# Fitting a helical minibinder to adenosylcobinamide kinase

This site on adenosylcobinamide kinase from Lachnospiraceae posed a problem of mixed chemistry. Aromatic side chains on its loops offered nonpolar surface to cover, but the site also held asparagines, a histidine and charged groups, which are costly to take out of water without a partner. An 85-residue minibinder had to accommodate both.

Target sequence: MIVFVLGIPDSGKSSKAEEIAVRLAGDGRKIYIATMIPFGEEGKKRVEKHRKLRAGKGFETIECPVKIQSLIEDFSVYSDNSTKTENMSGIHPQSQDTCLLECMSNLVGNEMHSDDNSKLSDDEFVKYITQSVKAFGKSVKNLVIVSNSFSLEGEGYDEDTKRYTRLIDLVNNDLKKYADEVYEFLDERWTHN

Starting binder sequence: MEELFEEIKKLLEGGEAITKKTVIDAPLAIEYTFRKILKLIRDIEKIEKKDLKSGKITKQESKNILQAIENIYEKMHILEEEMKQ

Every structure here was predicted, and every binding outcome was inferred from those models, not measured.

At the start, the binder's second helix made most of the contacts, reaching from the target's P9 and F150 past H113 to F39. Its third helix met the target's F39 and R46. Each round made one or more swaps in the baseline, meaning the best design up to that point.

## The second helix and the loop before it

Round 1 tried I24->L, and predicted binding was unchanged. Isoleucine in this binder loop had rested against the target's I8, whereas leucine only grazed the target's S151. The I8 contact therefore seemed to count for little, and the starting design remained the baseline.

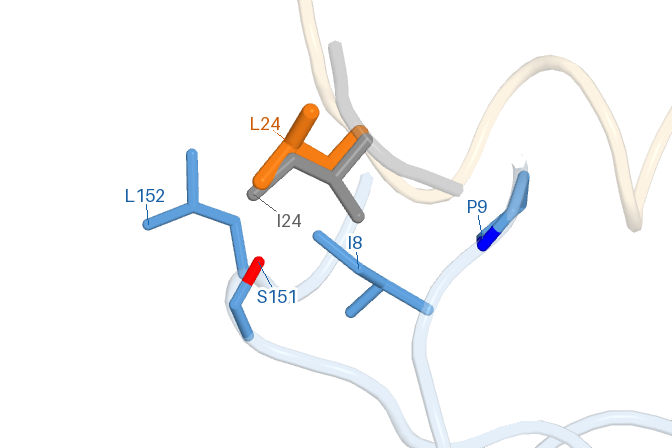
I24->L near target I8, P9, S151 and L152, with the old side chain in gray, the new one in orange and target residues in blue. These views use one predicted model apiece and draw its polar contacts as dashes; the discussion ignores those that don't recur across predictions.

In round 2, F34->Y gave a poorer predicted binder and was dropped. The binder's phenylalanine had lain against the target's F39. An added hydroxyl might be awkward in a nonpolar contact, but the variant could not be placed reliably on the target, so that explanation remained a guess.

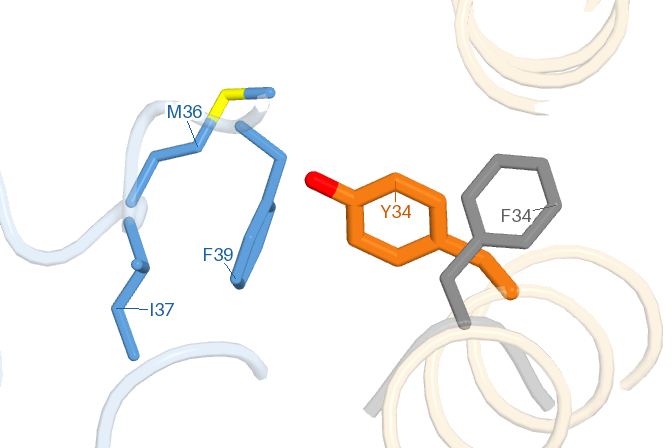
F34->Y beside target M36, I37 and F39.

With R35->Y, round 3 scored level with the baseline. Arginine had hydrogen-bonded to the target's N106 and N110 while lying against N106 and G109. Tyrosine kept all of this except the N110 bond, suggesting that neither that bond nor the positive charge was essential. The swap was not kept.

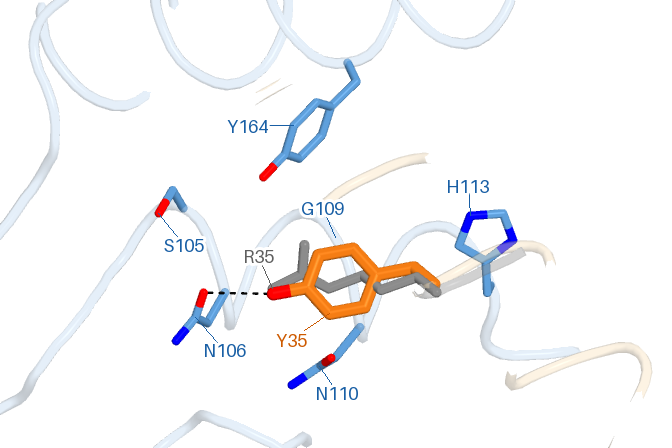
R35->Y with target N106, G109, N110 and their neighbours.

Round 4 introduced A29->I, which improved predicted binding. Alanine had reached only the target's Y157, while isoleucine also met T161. Nearby, binder L28 gained contact with target P9, although binder D25 lost its packing against target Y157. The larger hydrophobic side chain probably filled space that a methyl group had left empty. This design became the baseline.

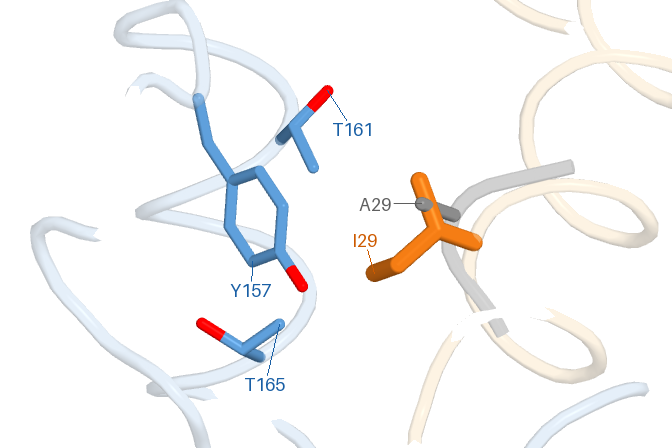
A29->I facing target Y157, T161 and T165.

## Across the second and third helices

M76->T, in round 5, made no appreciable difference to predicted binding. Threonine on the third helix still touched the target's F39, as methionine had. The binder's neighbouring H77 lost both its packing and its backbone hydrogen bond to that residue, apparently at little cost. Methionine stayed.

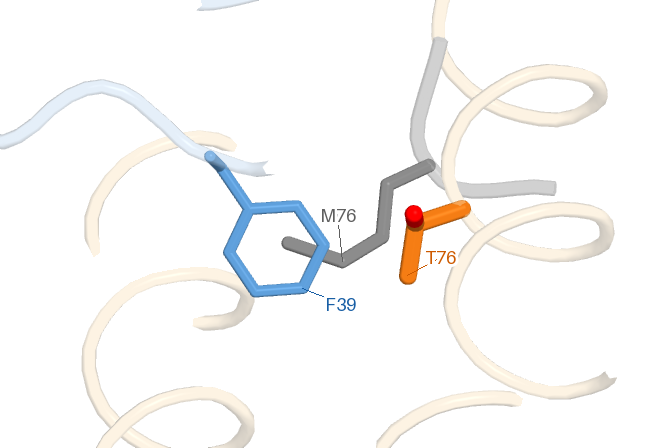
M76->T next to target F39.

Round 6 combined P27->W/I29->S/F34->I/E80->Q and scored far below the baseline. The original residues had contacted the target at P9, at Y157 and T161, at F39, and through a salt bridge at R46, respectively. The variant had no dependable bound model, and with so much of the interface altered at once, no single swap could be blamed. All four were discarded.

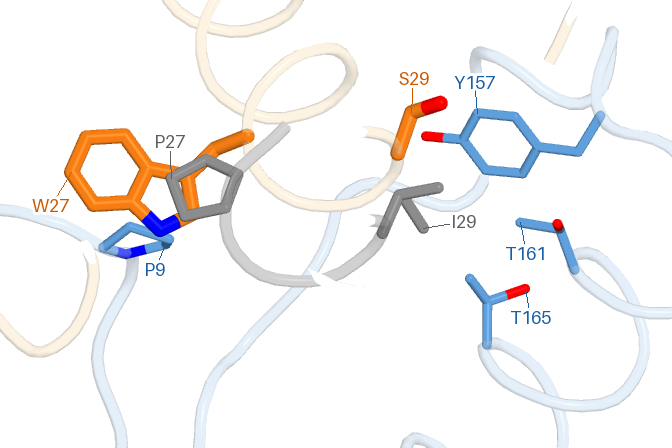
I29->S and P27->W with target P9, Y157, T161 and T165.

After Y73->E in round 7, the design was predicted to bind about as well as before. The third-helix tyrosine had covered the target's F39 and G40, which glutamate hardly reached. The ring seemed dispensable despite its contacts, but the baseline was left as it was.

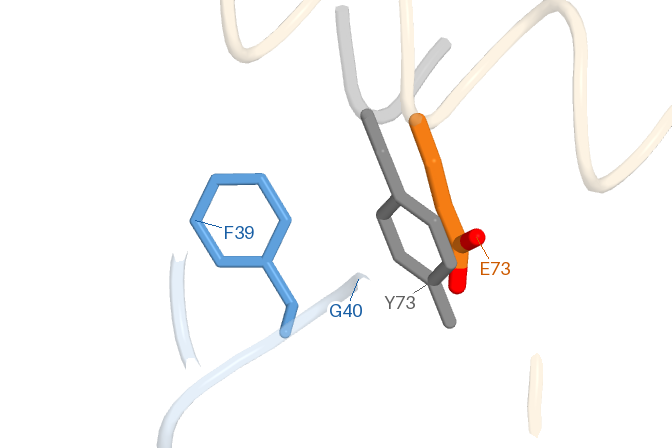
Y73->E alongside target F39 and G40.

Round 8, E31->L/Y32->V/K36->Y/H77->V, greatly reduced predicted binding and was set aside. Binder Y32 had nestled among target G109, M112 and Y164 and hydrogen-bonded to H113 and D160. Binder K36 had paired with target D160, and binder H77 had bonded to the backbone of target F39, while binder E31 made only marginal contact. Losing the tyrosine was a plausible cause, but the swaps were not separated and no trustworthy complex emerged.

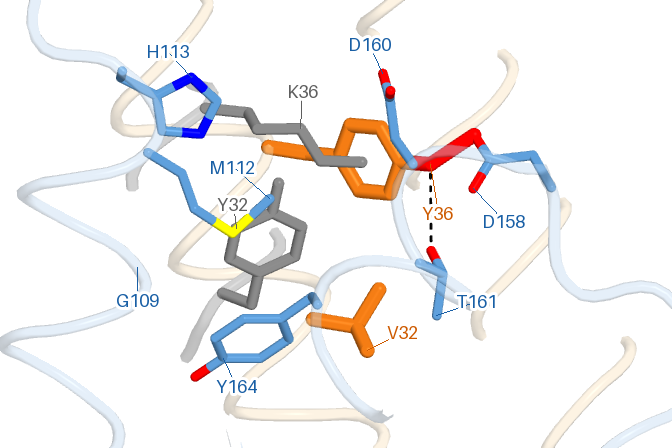
Y32->V and K36->Y among target residues including M112, H113, D160 and Y164.

## The middle of the second helix

In round 9, R35->I outperformed the baseline in silico by a wide margin. Isoleucine gave up arginine's hydrogen bonds to the target's N106 and N110 and simply sat against G109, while binder K39 regained a salt bridge to target D115. Glycine leaves a helix surface open to close approach, and a compact hydrocarbon may have covered it without the cost of burying a polar group. That would also fit the lack of gain from the larger, partly polar tyrosine. I35 was carried forward.

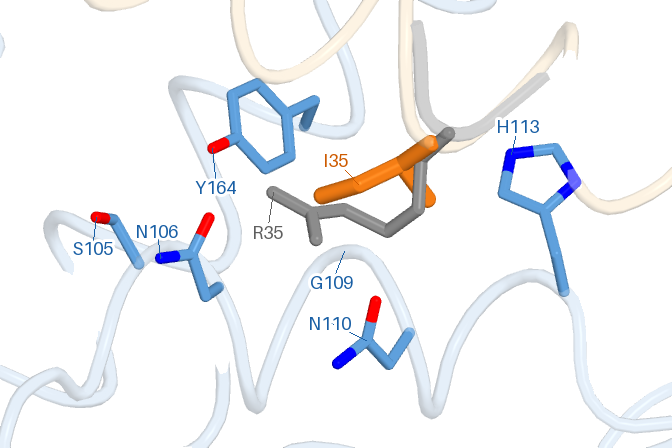
R35->I opposite target N106, G109, N110 and H113.

Round 10 tested L38->F, and the variant was predicted to bind worse. Leucine had touched both I37 and F39 of the target, but phenylalanine kept only I37. The rigid ring probably fitted this loop less well than the branched chain, so leucine was retained.

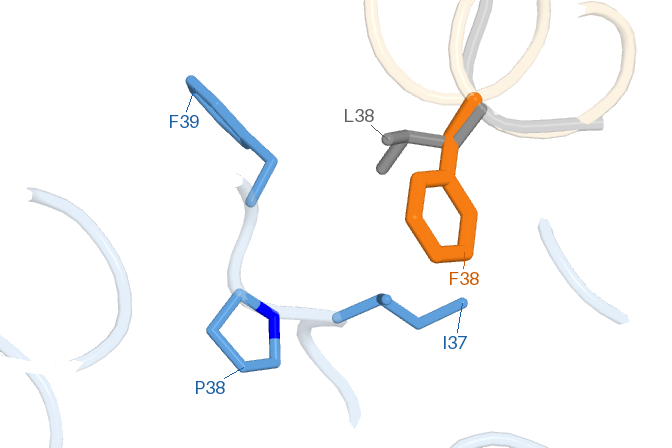
L38->F beside target I37, P38 and F39.

## The first helix and the target's acidic patch

G14->K left predicted binding unchanged in round 11. Glycine in the binder's first helix had no persistent target contact, and lysine formed a salt bridge with the target's D158. Exposed ion pairs often barely repay the water and flexibility they give up, which may have applied here. The baseline did not move.

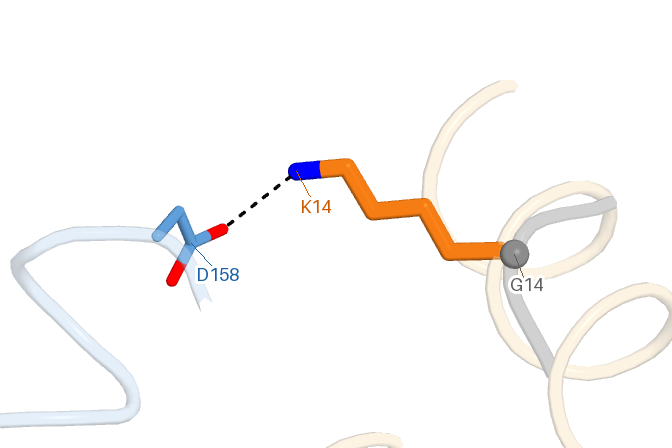
G14->K with target D158.

Round 12 brought together G14->K/I30->L/E31->D/K36->R and yielded a better predicted binder. Lysine at binder position 36 had leaned on target H113 and paired with D160. Arginine kept both interactions and added a salt bridge to target D158 and a hydrogen bond to T161. Binder K14 again paired with target D158, position 30 still had no lasting contact, and position 31 still only brushed the target.

Arginine's broad guanidinium group can engage several acceptors, making it an attractive explanation, but it was never tested alone. Round 11 showed only that K14 was insufficient by itself. All four swaps entered the baseline.

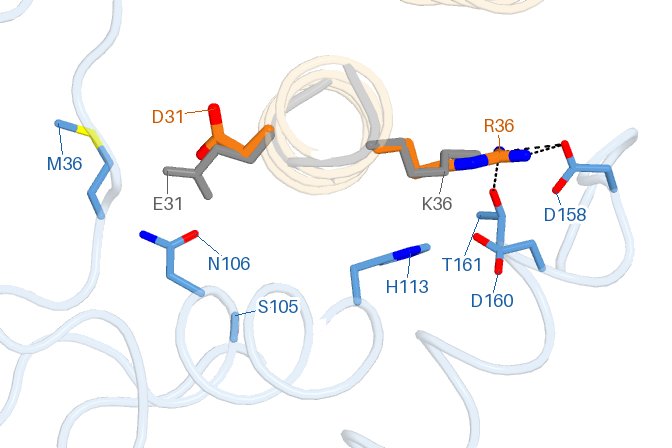
K36->R and E31->D with target residues including N106, H113, D158, D160 and T161.

In round 13, E7->K scored about the same as the baseline and was not adopted. Neither side chain at this first-helix position made sustained contact with the target, consistent with a charge reversal too remote to matter.

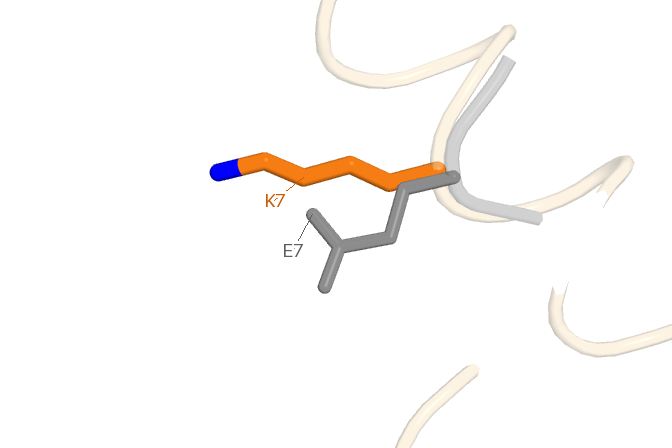
E7->K, with no target residue near enough to be drawn.

## The interface core and its flanking loops

Round 14 made the swap I29->M, and predicted binding held steady. Isoleucine by now contacted the target's F150, Y157 and T161, and methionine kept the aromatic partners but not T161. Taken with round 4, this suggested that hydrophobic bulk near the rings mattered more than branching or the threonine contact. Isoleucine remained.

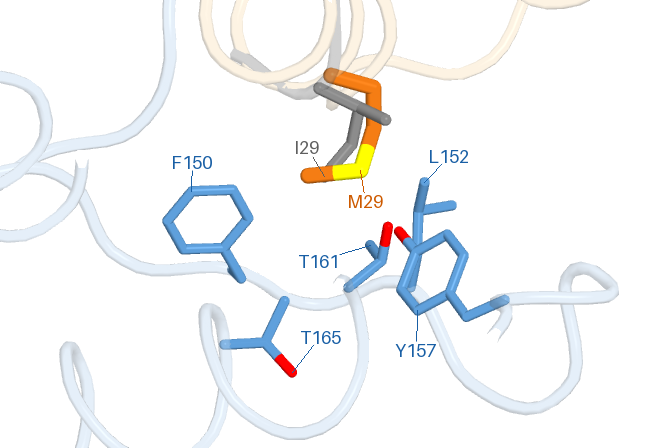
I29->M near target F150, Y157 and T161.

I24->F/D25->L/Y32->T/F34->H, in round 15, produced a far poorer predicted binder. Of the binder tyrosine's extensive network, threonine kept only target Y164, losing the hydrogen bonds to H113 and D160. Leucine made nonpolar contacts but could not replace aspartate's hydrogen bonds to target S151 and the L152 backbone. Binder F24 and H34 merely skimmed target I8 and F39, respectively. Any of these losses could have contributed, and the set was rejected.

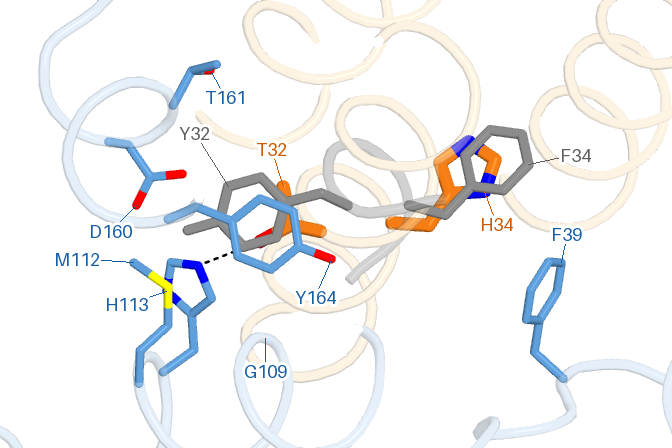
Y32->T and F34->H with target residues including F39, H113, D160 and Y164.

Round 16 applied I24->F/I35->E/L38->F/E80->R, which heavily underperformed in silico. Binder F24 actually touched more of the target than isoleucine had. However, binder E35 left target G109 and hydrogen-bonded to N106, binder F38 lost target I37, and binder R80 put a positive charge beside target R46 in place of a salt bridge. Only L38->F had been unfavourable alone, and the two charge changes plausibly added to the damage. None was kept.

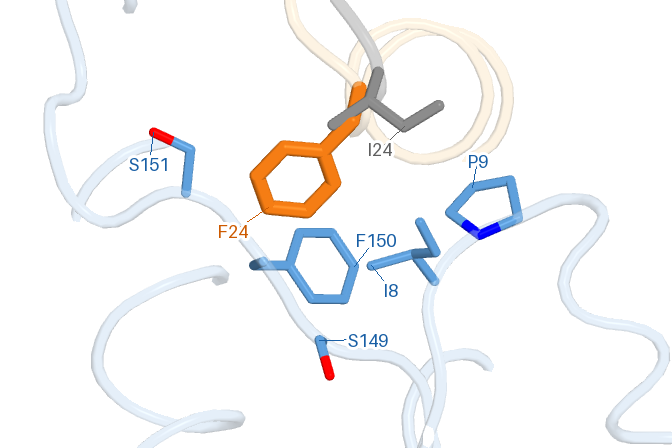
I24->F among target I8, P9, S149, F150 and S151.

With Y73->S in round 17, predicted binding was essentially unchanged. Serine still touched the target's F39 but no longer G40, while binder E70 and H77 gained hydrogen bonds to the nearby target backbone. As with glutamate, the ring proved replaceable in the models, and the baseline stood.

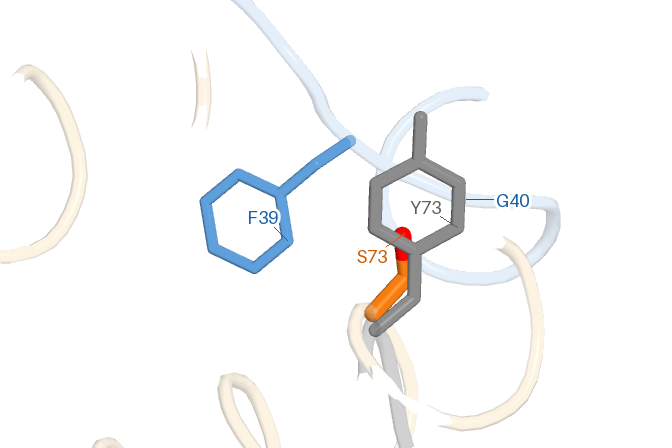
Y73->S next to target F39 and G40.

## The interface as a whole

The best design was the one from round 12, which scored far above the start and carried G14->K/A29->I/I30->L/E31->D/R35->I/K36->R.

Final binder sequence: MEELFEEIKKLLEKGEAITKKTVIDAPLILDYTFIRILKLIRDIEKIEKKDLKSGKITKQESKNILQAIENIYEKMHILEEEMKQ

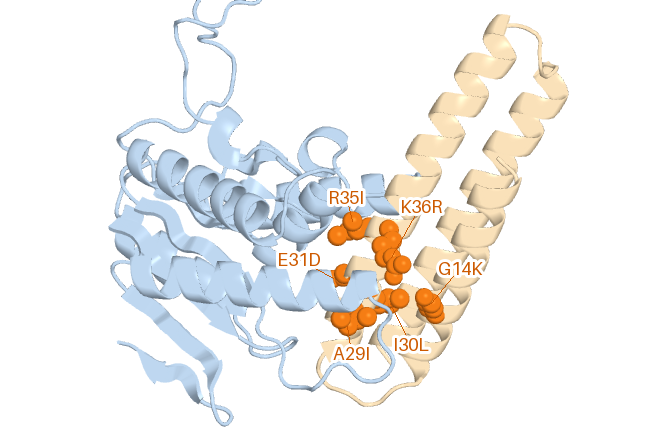
The final complex, with the target in pale blue, the binder in pale orange and side chains that differ from the start as orange spheres.

The predictions favoured a binder anchored by its second helix. The clearest preferences were for a compact hydrophobic residue at position 35, over target G109, and a sizeable one such as isoleucine or methionine at 29, beside target F150 and Y157. Against the target's I37 and F39 loop, they preferred phenylalanine to tyrosine at binder position 34 and leucine to phenylalanine at 38.

Support for the polar contacts came from combined swaps and was less certain. The favoured design paired binder Y32 with target H113 and D160, binder R36 with target D158 and D160, binder D25 with target S151, and binder E80 with target R46. Binder positions 7, 24, 73 and 76 tolerated the single swaps tried. The models argued against extra bulk at 34 or 38 and, more tentatively, against shrinking residue 32, placing an acid at 35, or facing the target's R46 with a positive charge at 80.